# Reading a nanobody interface, one edit at a time

Target, a RelE/ParE family toxin from Anaerolineae: MTTKVNVPPPFLSKLKRLERKYQAVSTEVDNLIARLESDERPGDKIPSVGYDVYKVRLKNPSAGKGKSGGFRVIYYIQLADQVILLTIYSKSQQSDISAEQLRRIIEEYIPPDASE

Starting binder, a nanobody: DVQLVESGGGLVQAGGSLRVSCAASGRTFSLKLMGWFRQAPGKEREFVAAINLKGGSTYYADSVKGRFTISRDSAKNTVYLQMNSLKPEDTAVYYCAATNNNFFRLVGLTPLYDYWGQGTQVTVSS

RelE/ParE toxins are the toxin halves of bacterial toxin–antitoxin pairs. The site here is mostly helical. The target's Leu12, Leu15, Ile33 and Ala34, with Val7 from a loop, offer greasy surface, while its Lys16, Glu19, Asp30 and Glu37 supply charge.

The nanobody meets this surface mainly through CDR3, its longest loop. Arg105 pairs with the target's Glu37, Asp114 pairs with Lys16, and a run of nonpolar side chains covers the greasy patches. From CDR1, Lys32 pairs with Glu19. Binder residues are numbered straight along the chain, not by an antibody scheme.

Structures and outcomes alike are computed, not measured: every effect reported here rests on how a structure prediction model scores the interface. The starting design is the first "current lead", and an edit is carried forward only if it is predicted to do better.

## Phe103Pro

Is the Phe103Pro variant predicted to be the better binder here? No, it is predicted worse, and the current lead stays. In the lead, the binder's Phe103 lies against the target's Leu15, Lys16, Glu19 and Ser26. The model finds no reliable placement for Pro103. Proline is smaller and has no aromatic ring, so it probably covers this patch less well.

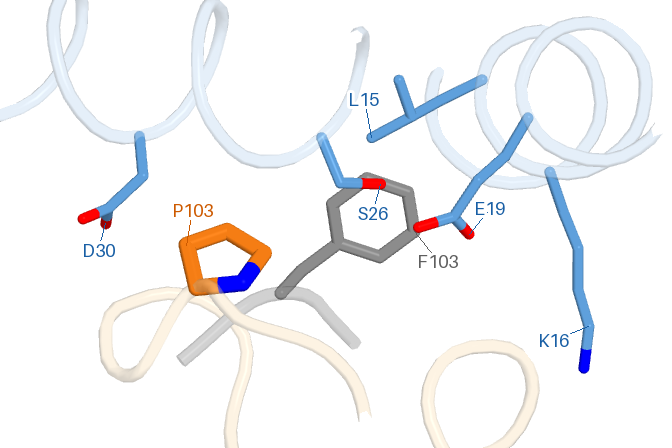
Close-up of Phe103Pro with the target's Leu15, Lys16, Glu19, Ser26 and Asp30; the old side chain is gray, the new one orange and the target blue. The close-ups each come from a single predicted structure, whose polar contacts are dashed; only those that persist from model to model count as bonds in the text.

## Phe104Tyr

A colleague thinks the Phe104Tyr variant binds the target more poorly than the current lead. Is that so? Not by the prediction, which calls the two comparable; the lead keeps Phe104. Both side chains rest against the target's Asp30, but the backbone hydrogen bond from binder residue 104 to Asp30 is no longer seen with tyrosine. The contacts alone don't show what offsets that loss.

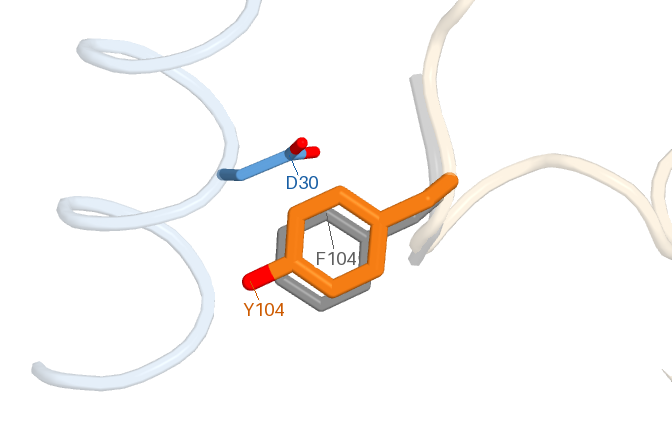
Close-up of Phe104Tyr beside the target's Asp30.

## Asn102Arg

If we swap in the Asn102Arg variant, does the binder hold onto the target any differently? Yes, it is predicted to lose hold, so Asn102 stays. This binder residue makes only slight contact with the target's Glu19, Ser26 and Asp30. Arginine's positive charge might be expected to suit two acidic neighbors, yet the model can't place it with confidence. Its bulk may be the difficulty.

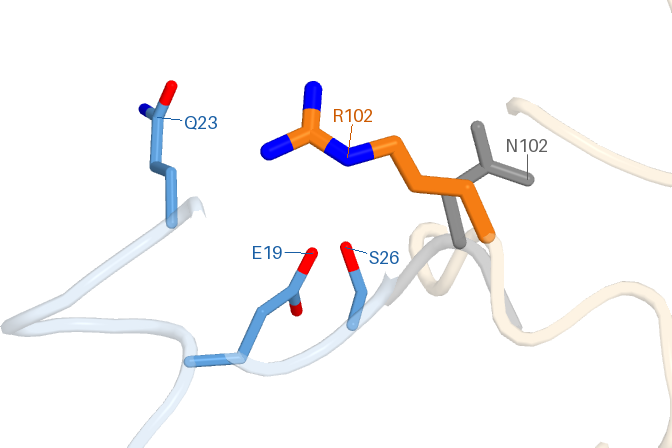
Close-up of Asn102Arg with the target's Glu19, Gln23 and Ser26.

## Arg105His

Does Arg105His improve complementarity at the interface? No, predicted binding worsens, and the lead is unchanged. The binder's Arg105 does several jobs: its side chain hydrogen-bonds to the backbone of the target's Asp30, lies along Asp30, Ile33 and Ala34, and forms a salt bridge with Glu37. No dependable pose emerges for His105. Histidine is shorter and mostly uncharged at neutral pH, so it is likely a poor stand-in.

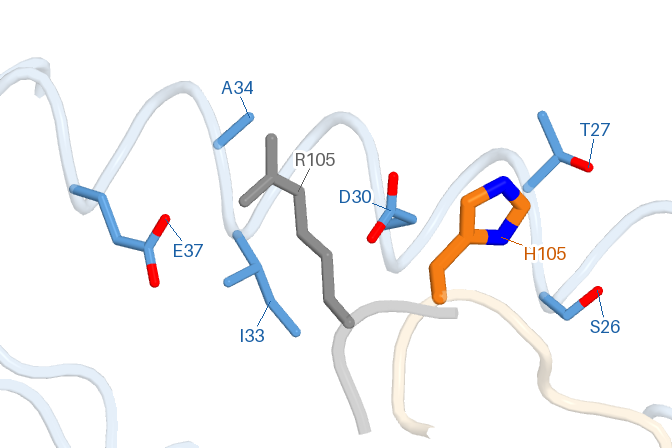
Close-up of Arg105His with the target's Ser26, Thr27, Asp30, Ile33, Ala34 and Glu37.

## Leu112Ile

Where does the Leu112Ile variant land relative to the current lead? Below it, by prediction, so Leu112 remains. The binder's Leu112 covers the target's Leu12, and its backbone hydrogen-bonds to Lys16. Isoleucine is just as greasy and about the same size, which leaves side-chain shape as the likeliest culprit. The variant's own contacts are too uncertain to confirm it.

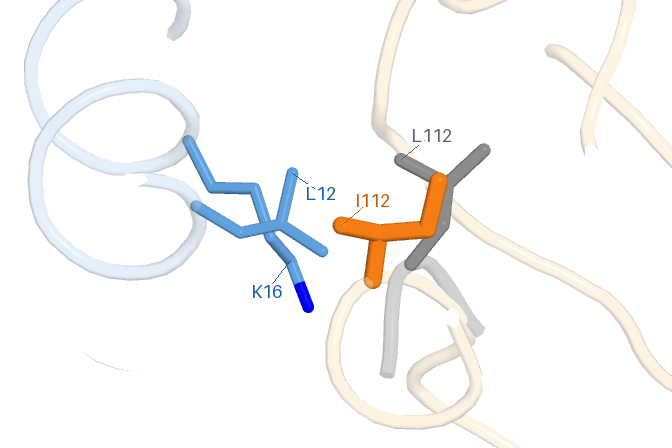
Close-up of Leu112Ile, laid onto the earlier design's pose, with the target's Leu12 and Lys16.

## Phe103Tyr

Is the Phe103Tyr variant predicted to be the better binder? No, it is predicted worse, and Phe103 is retained. Tyrosine keeps the aromatic ring that sits against the target's Leu15, Lys16, Glu19 and Ser26, and adds a hydroxyl group. That extra polar group is the probable problem, though the model gives no trustworthy view of where it goes.

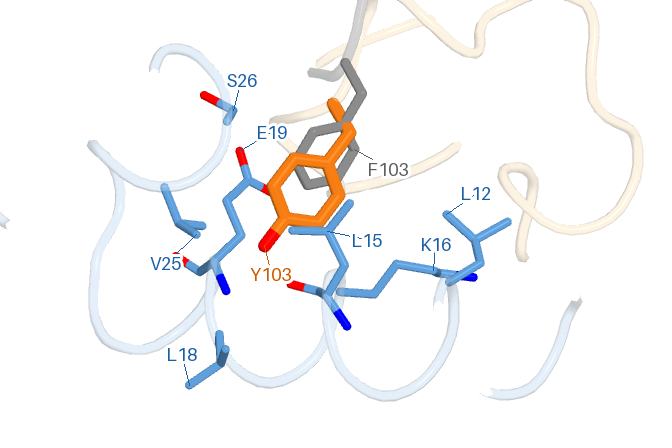
Close-up of Phe103Tyr, laid onto the earlier design's pose, with the target's Leu12, Leu15, Lys16, Leu18, Glu19, Val25 and Ser26.

## Leu106Asp

Would you agree with a colleague who expects the Leu106Asp variant to bind more poorly than the current lead? The prediction does: it ranks the variant worse, and the lead stands. The binder's Leu106 nestles against the target's Val7 and Ile33, both nonpolar. Aspartate would bring a negative charge to that greasy spot, a likely mismatch, and its pose is left unresolved.

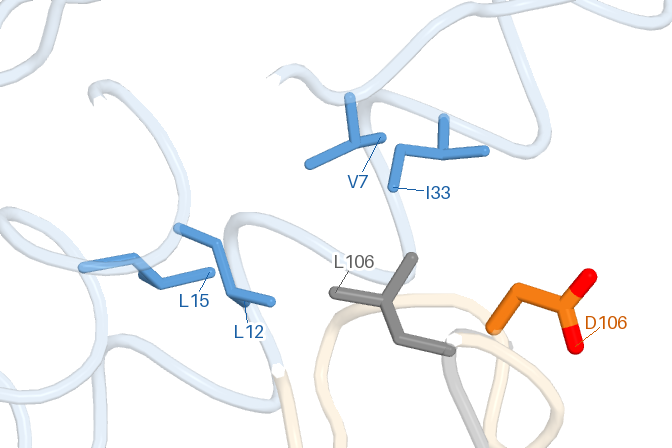
Close-up of Leu106Asp, laid onto the earlier design's pose, with the target's Val7, Leu12, Leu15 and Ile33.

## Leu109Phe

If Leu109Phe goes in, does the binder hold on any differently? Yes, its predicted hold weakens, so Leu109 stays. The binder's Leu109 touches the target's Val7, one greasy residue against another. Phenylalanine is greasy too, so polarity is not the issue; its larger ring may simply not fit. The model is unsure where it would sit.

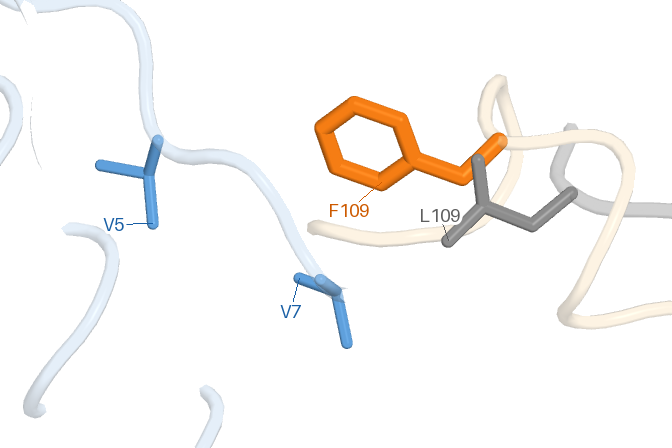
Close-up of Leu109Phe with the target's Val5 and Val7.

## Arg105Leu

Does Arg105Leu make the binder more complementary to the target? No, binding is predicted to worsen, and Arg105 is kept. Leucine could still offer greasy contact to the target's Ile33 and Ala34, but it has no charge to pair with Glu37 and no polar group to reach the backbone of Asp30. Those losses probably matter, although Leu105 has no well-defined pose.

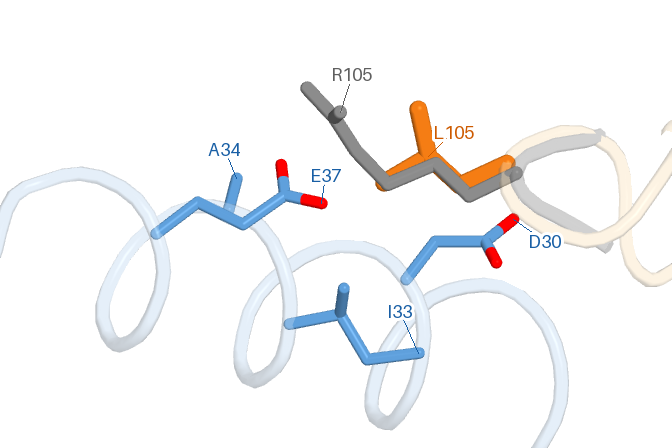
Close-up of Arg105Leu with the target's Asp30, Ile33, Ala34 and Glu37.

## Leu112Trp

Where does the Leu112Trp variant land? Below the current lead, by prediction, so no change is made. The binder's Leu112 sits on the target's Leu12, with its backbone bonded to Lys16. Tryptophan is far bulkier, and crowding is a fair guess. As with isoleucine, a nonpolar side chain is not enough by itself, and the new contacts can't be read with confidence.

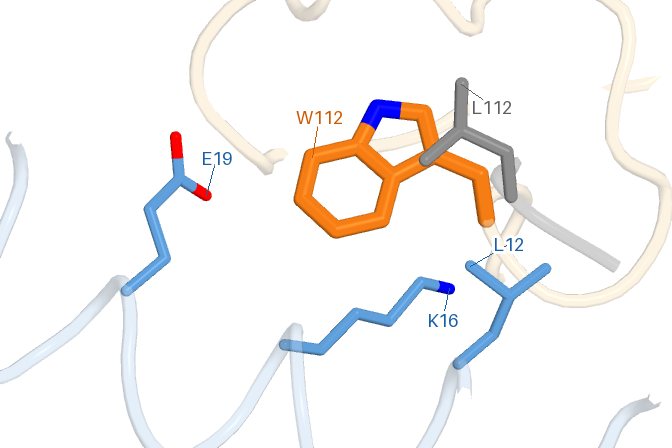
Close-up of Leu112Trp with the target's Leu12, Lys16 and Glu19.

## Phe104Ser

Is the Phe104Ser variant predicted to be the better binder? Yes, it is predicted better, and Ser104 joins the current lead. Phe104 rests its ring on the target's charged Asp30; Ser104 gives up that packing and hydrogen-bonds to Asp30 instead. A small polar side chain probably suits an acidic neighbor. Tyrosine, polar but large, brought no predicted gain here, so size may count as well.

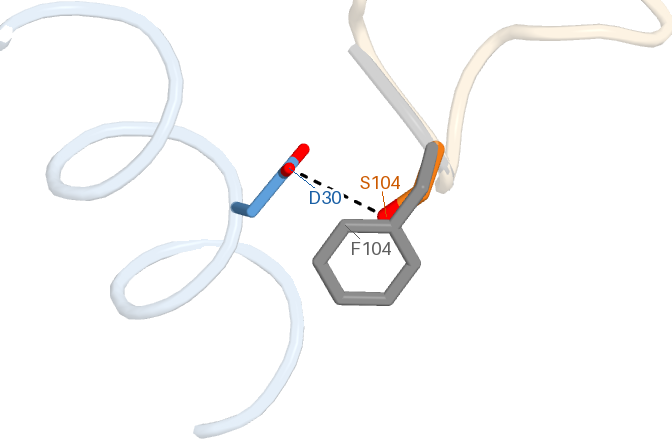
Close-up of Phe104Ser beside the target's Asp30.

## Pro111Gly

A colleague suspects that the Pro111Gly variant binds more poorly than the current lead. Does the prediction agree? No, it expects stronger binding, and Gly111 is carried forward beside Ser104. Residue 111 of the binder keeps its backbone hydrogen bond to the target's Lys16, while neighboring Leu112 loses its packing on Leu12. The contacts therefore don't explain the gain. Glycine's greater flexibility is one possibility.

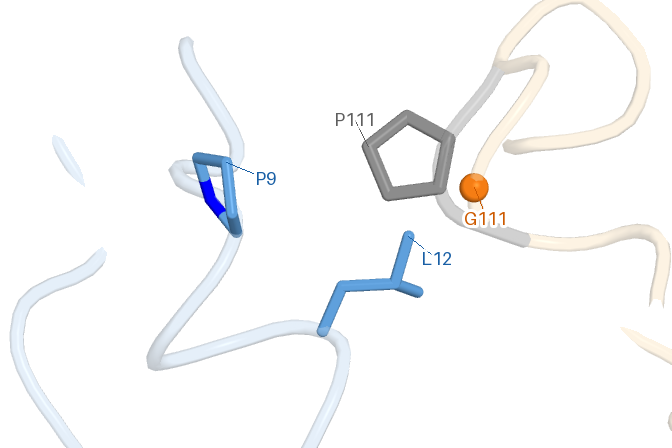
Close-up of Pro111Gly with the target's Pro9 and Leu12.

## Asn101Lys

If we swap in the Asn101Lys variant, does the binder hold on differently? Yes, it is predicted to lose hold by a wide margin, and Asn101 stays. In the lead, Asn101 lies against the target's Lys16 and Glu19 and hydrogen-bonds to Glu19. Lysine might be drawn to Glu19, but it also puts a second positive charge near Lys16, which may be the cost. Its actual position is unclear.

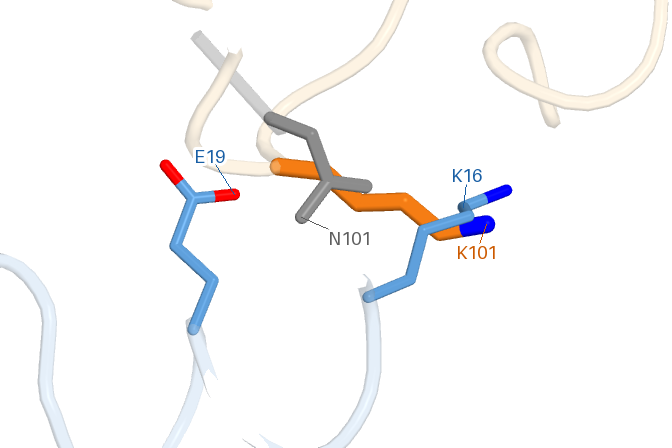
Close-up of Asn101Lys, laid onto the earlier design's pose, with the target's Lys16 and Glu19.

## Asn101Ser

Does Asn101Ser improve complementarity at the interface? Yes, predicted binding improves, and Ser101 enters the current lead with Ser104 and Gly111. The hydrogen bond to the target's Glu19 survives, while the packing on Lys16 and Glu19 goes. Serine is smaller yet still polar, which may be all this spot needs, but the contacts don't show why less packing should score higher.

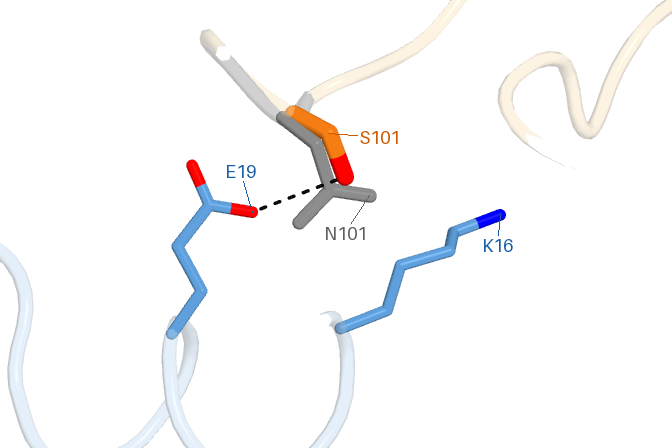
Close-up of Asn101Ser with the target's Lys16 and Glu19.

## Phe103Asn

Where does the Phe103Asn variant land? Below the current lead, by prediction, so Phe103 remains. In this lead, the binder's Phe103 covers the target's Leu15, Glu19, Val25 and Ser26. Asn103 instead hydrogen-bonds to Asp30, and the binder sits differently on the target. One new polar contact probably doesn't repay the loss of a broad aromatic one.

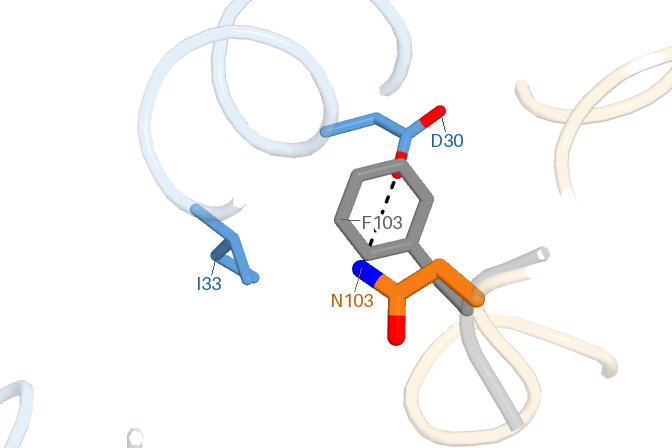
Close-up of Phe103Asn, with the old binder laid onto the new pose, and the target's Asp30 and Ile33.

## Asn100Leu

Is the Asn100Leu variant predicted to be the better binder? No, it is predicted comparable, and Asn100 is kept. Before and after the edit, binder residue 100 just grazes the target's Glu19. With so little contact, swapping a polar side chain for a greasy one has little to act on.

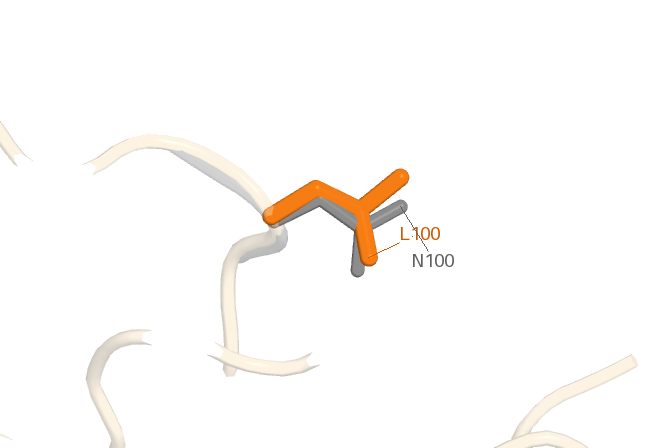
Close-up of Asn100Leu, with no target residue close enough to be drawn.

## Phe29Ser

Is a colleague right that the Phe29Ser variant binds more poorly than the current lead? The prediction says no: binding is comparable, and the lead keeps Phe29. This CDR1 residue of the binder has no lasting contact with the target, and neither does its serine replacement, which fits the flat result.

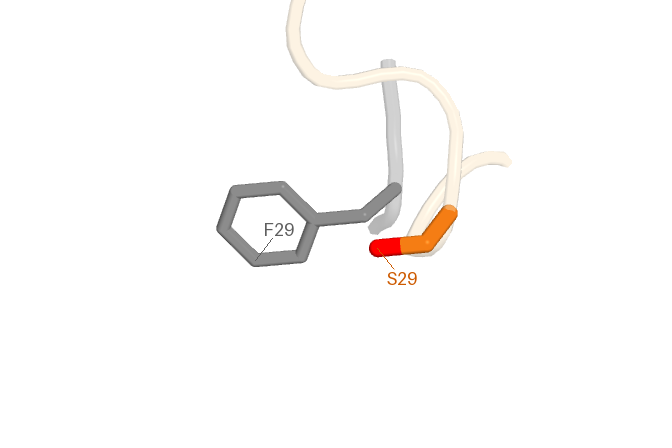
Close-up of Phe29Ser, with no target residue close enough to be drawn.

## Phe103His

If Phe103His goes in, does the binder hold on any differently? Yes, its predicted hold is far weaker, and Phe103 stays. His103 hydrogen-bonds to the target's Asp30 and rests against it, leaving the patch around Leu15 and Val25. Elsewhere, the binder's Arg105 loses its backbone hydrogen bond to Asp30, and Leu106 its contact with Val7. Histidine has an aromatic ring but is more polar, which likely suits this patch less.

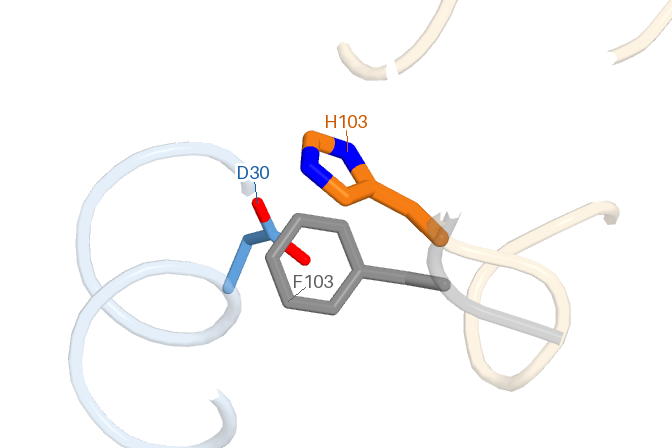
Close-up of Phe103His, with the old binder laid onto the new pose, and the target's Asp30.

## The final design

The overall best carries Asn101Ser, Phe104Ser and Pro111Gly, and is predicted to bind far better than the starting design.

Final binder: DVQLVESGGGLVQAGGSLRVSCAASGRTFSLKLMGWFRQAPGKEREFVAAINLKGGSTYYADSVKGRFTISRDSAKNTVYLQMNSLKPEDTAVYYCAATNSNFSRLVGLTGLYDYWGQGTQVTVSS

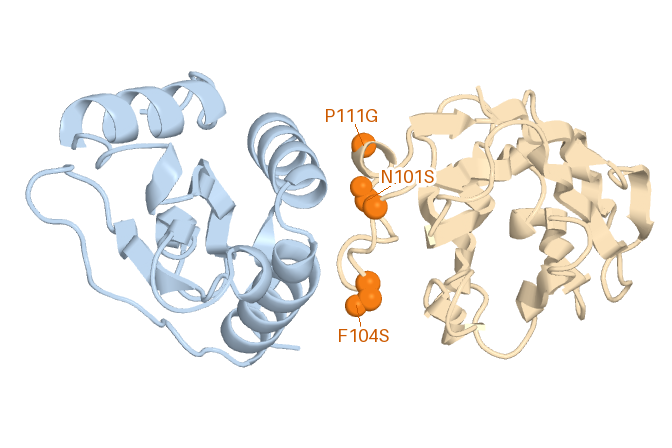
The whole final complex, with the target pale blue, the binder pale orange, and the side chains that differ from the start shown as orange spheres.

## What this target wants from a binder

The predictions favor a CDR3 that is greasy in some places and small and polar in others. Position 103 wants phenylalanine, against the target's Leu15 and Val25: proline, tyrosine, asparagine and histidine all fall short. Position 105 wants arginine, which serves Asp30 and Glu37 together; neither histidine nor leucine replaces it.

Leucine is favored at 109 over phenylalanine, and at 112 over isoleucine and tryptophan, so fit seems to matter as well as greasiness. At 106, leucine meets Val7 and Ile33, and a negative charge is best avoided.

Near the target's Glu19 and Asp30, serine does well at 101 and 104. Lysine at 101 and arginine at 102 are predicted to hurt, so acidic neighbors alone don't justify adding a long, positively charged side chain. Glycine is favored at 111, for reasons the contacts leave open. Positions 29 and 100 have little contact with the target, and the single edit tried at each changes little.

Asp114, which pairs with the target's Lys16, was never varied, so its importance is inferred from its contact alone. Each favored edit was judged on top of those before it, so its effect in another background remains uncertain.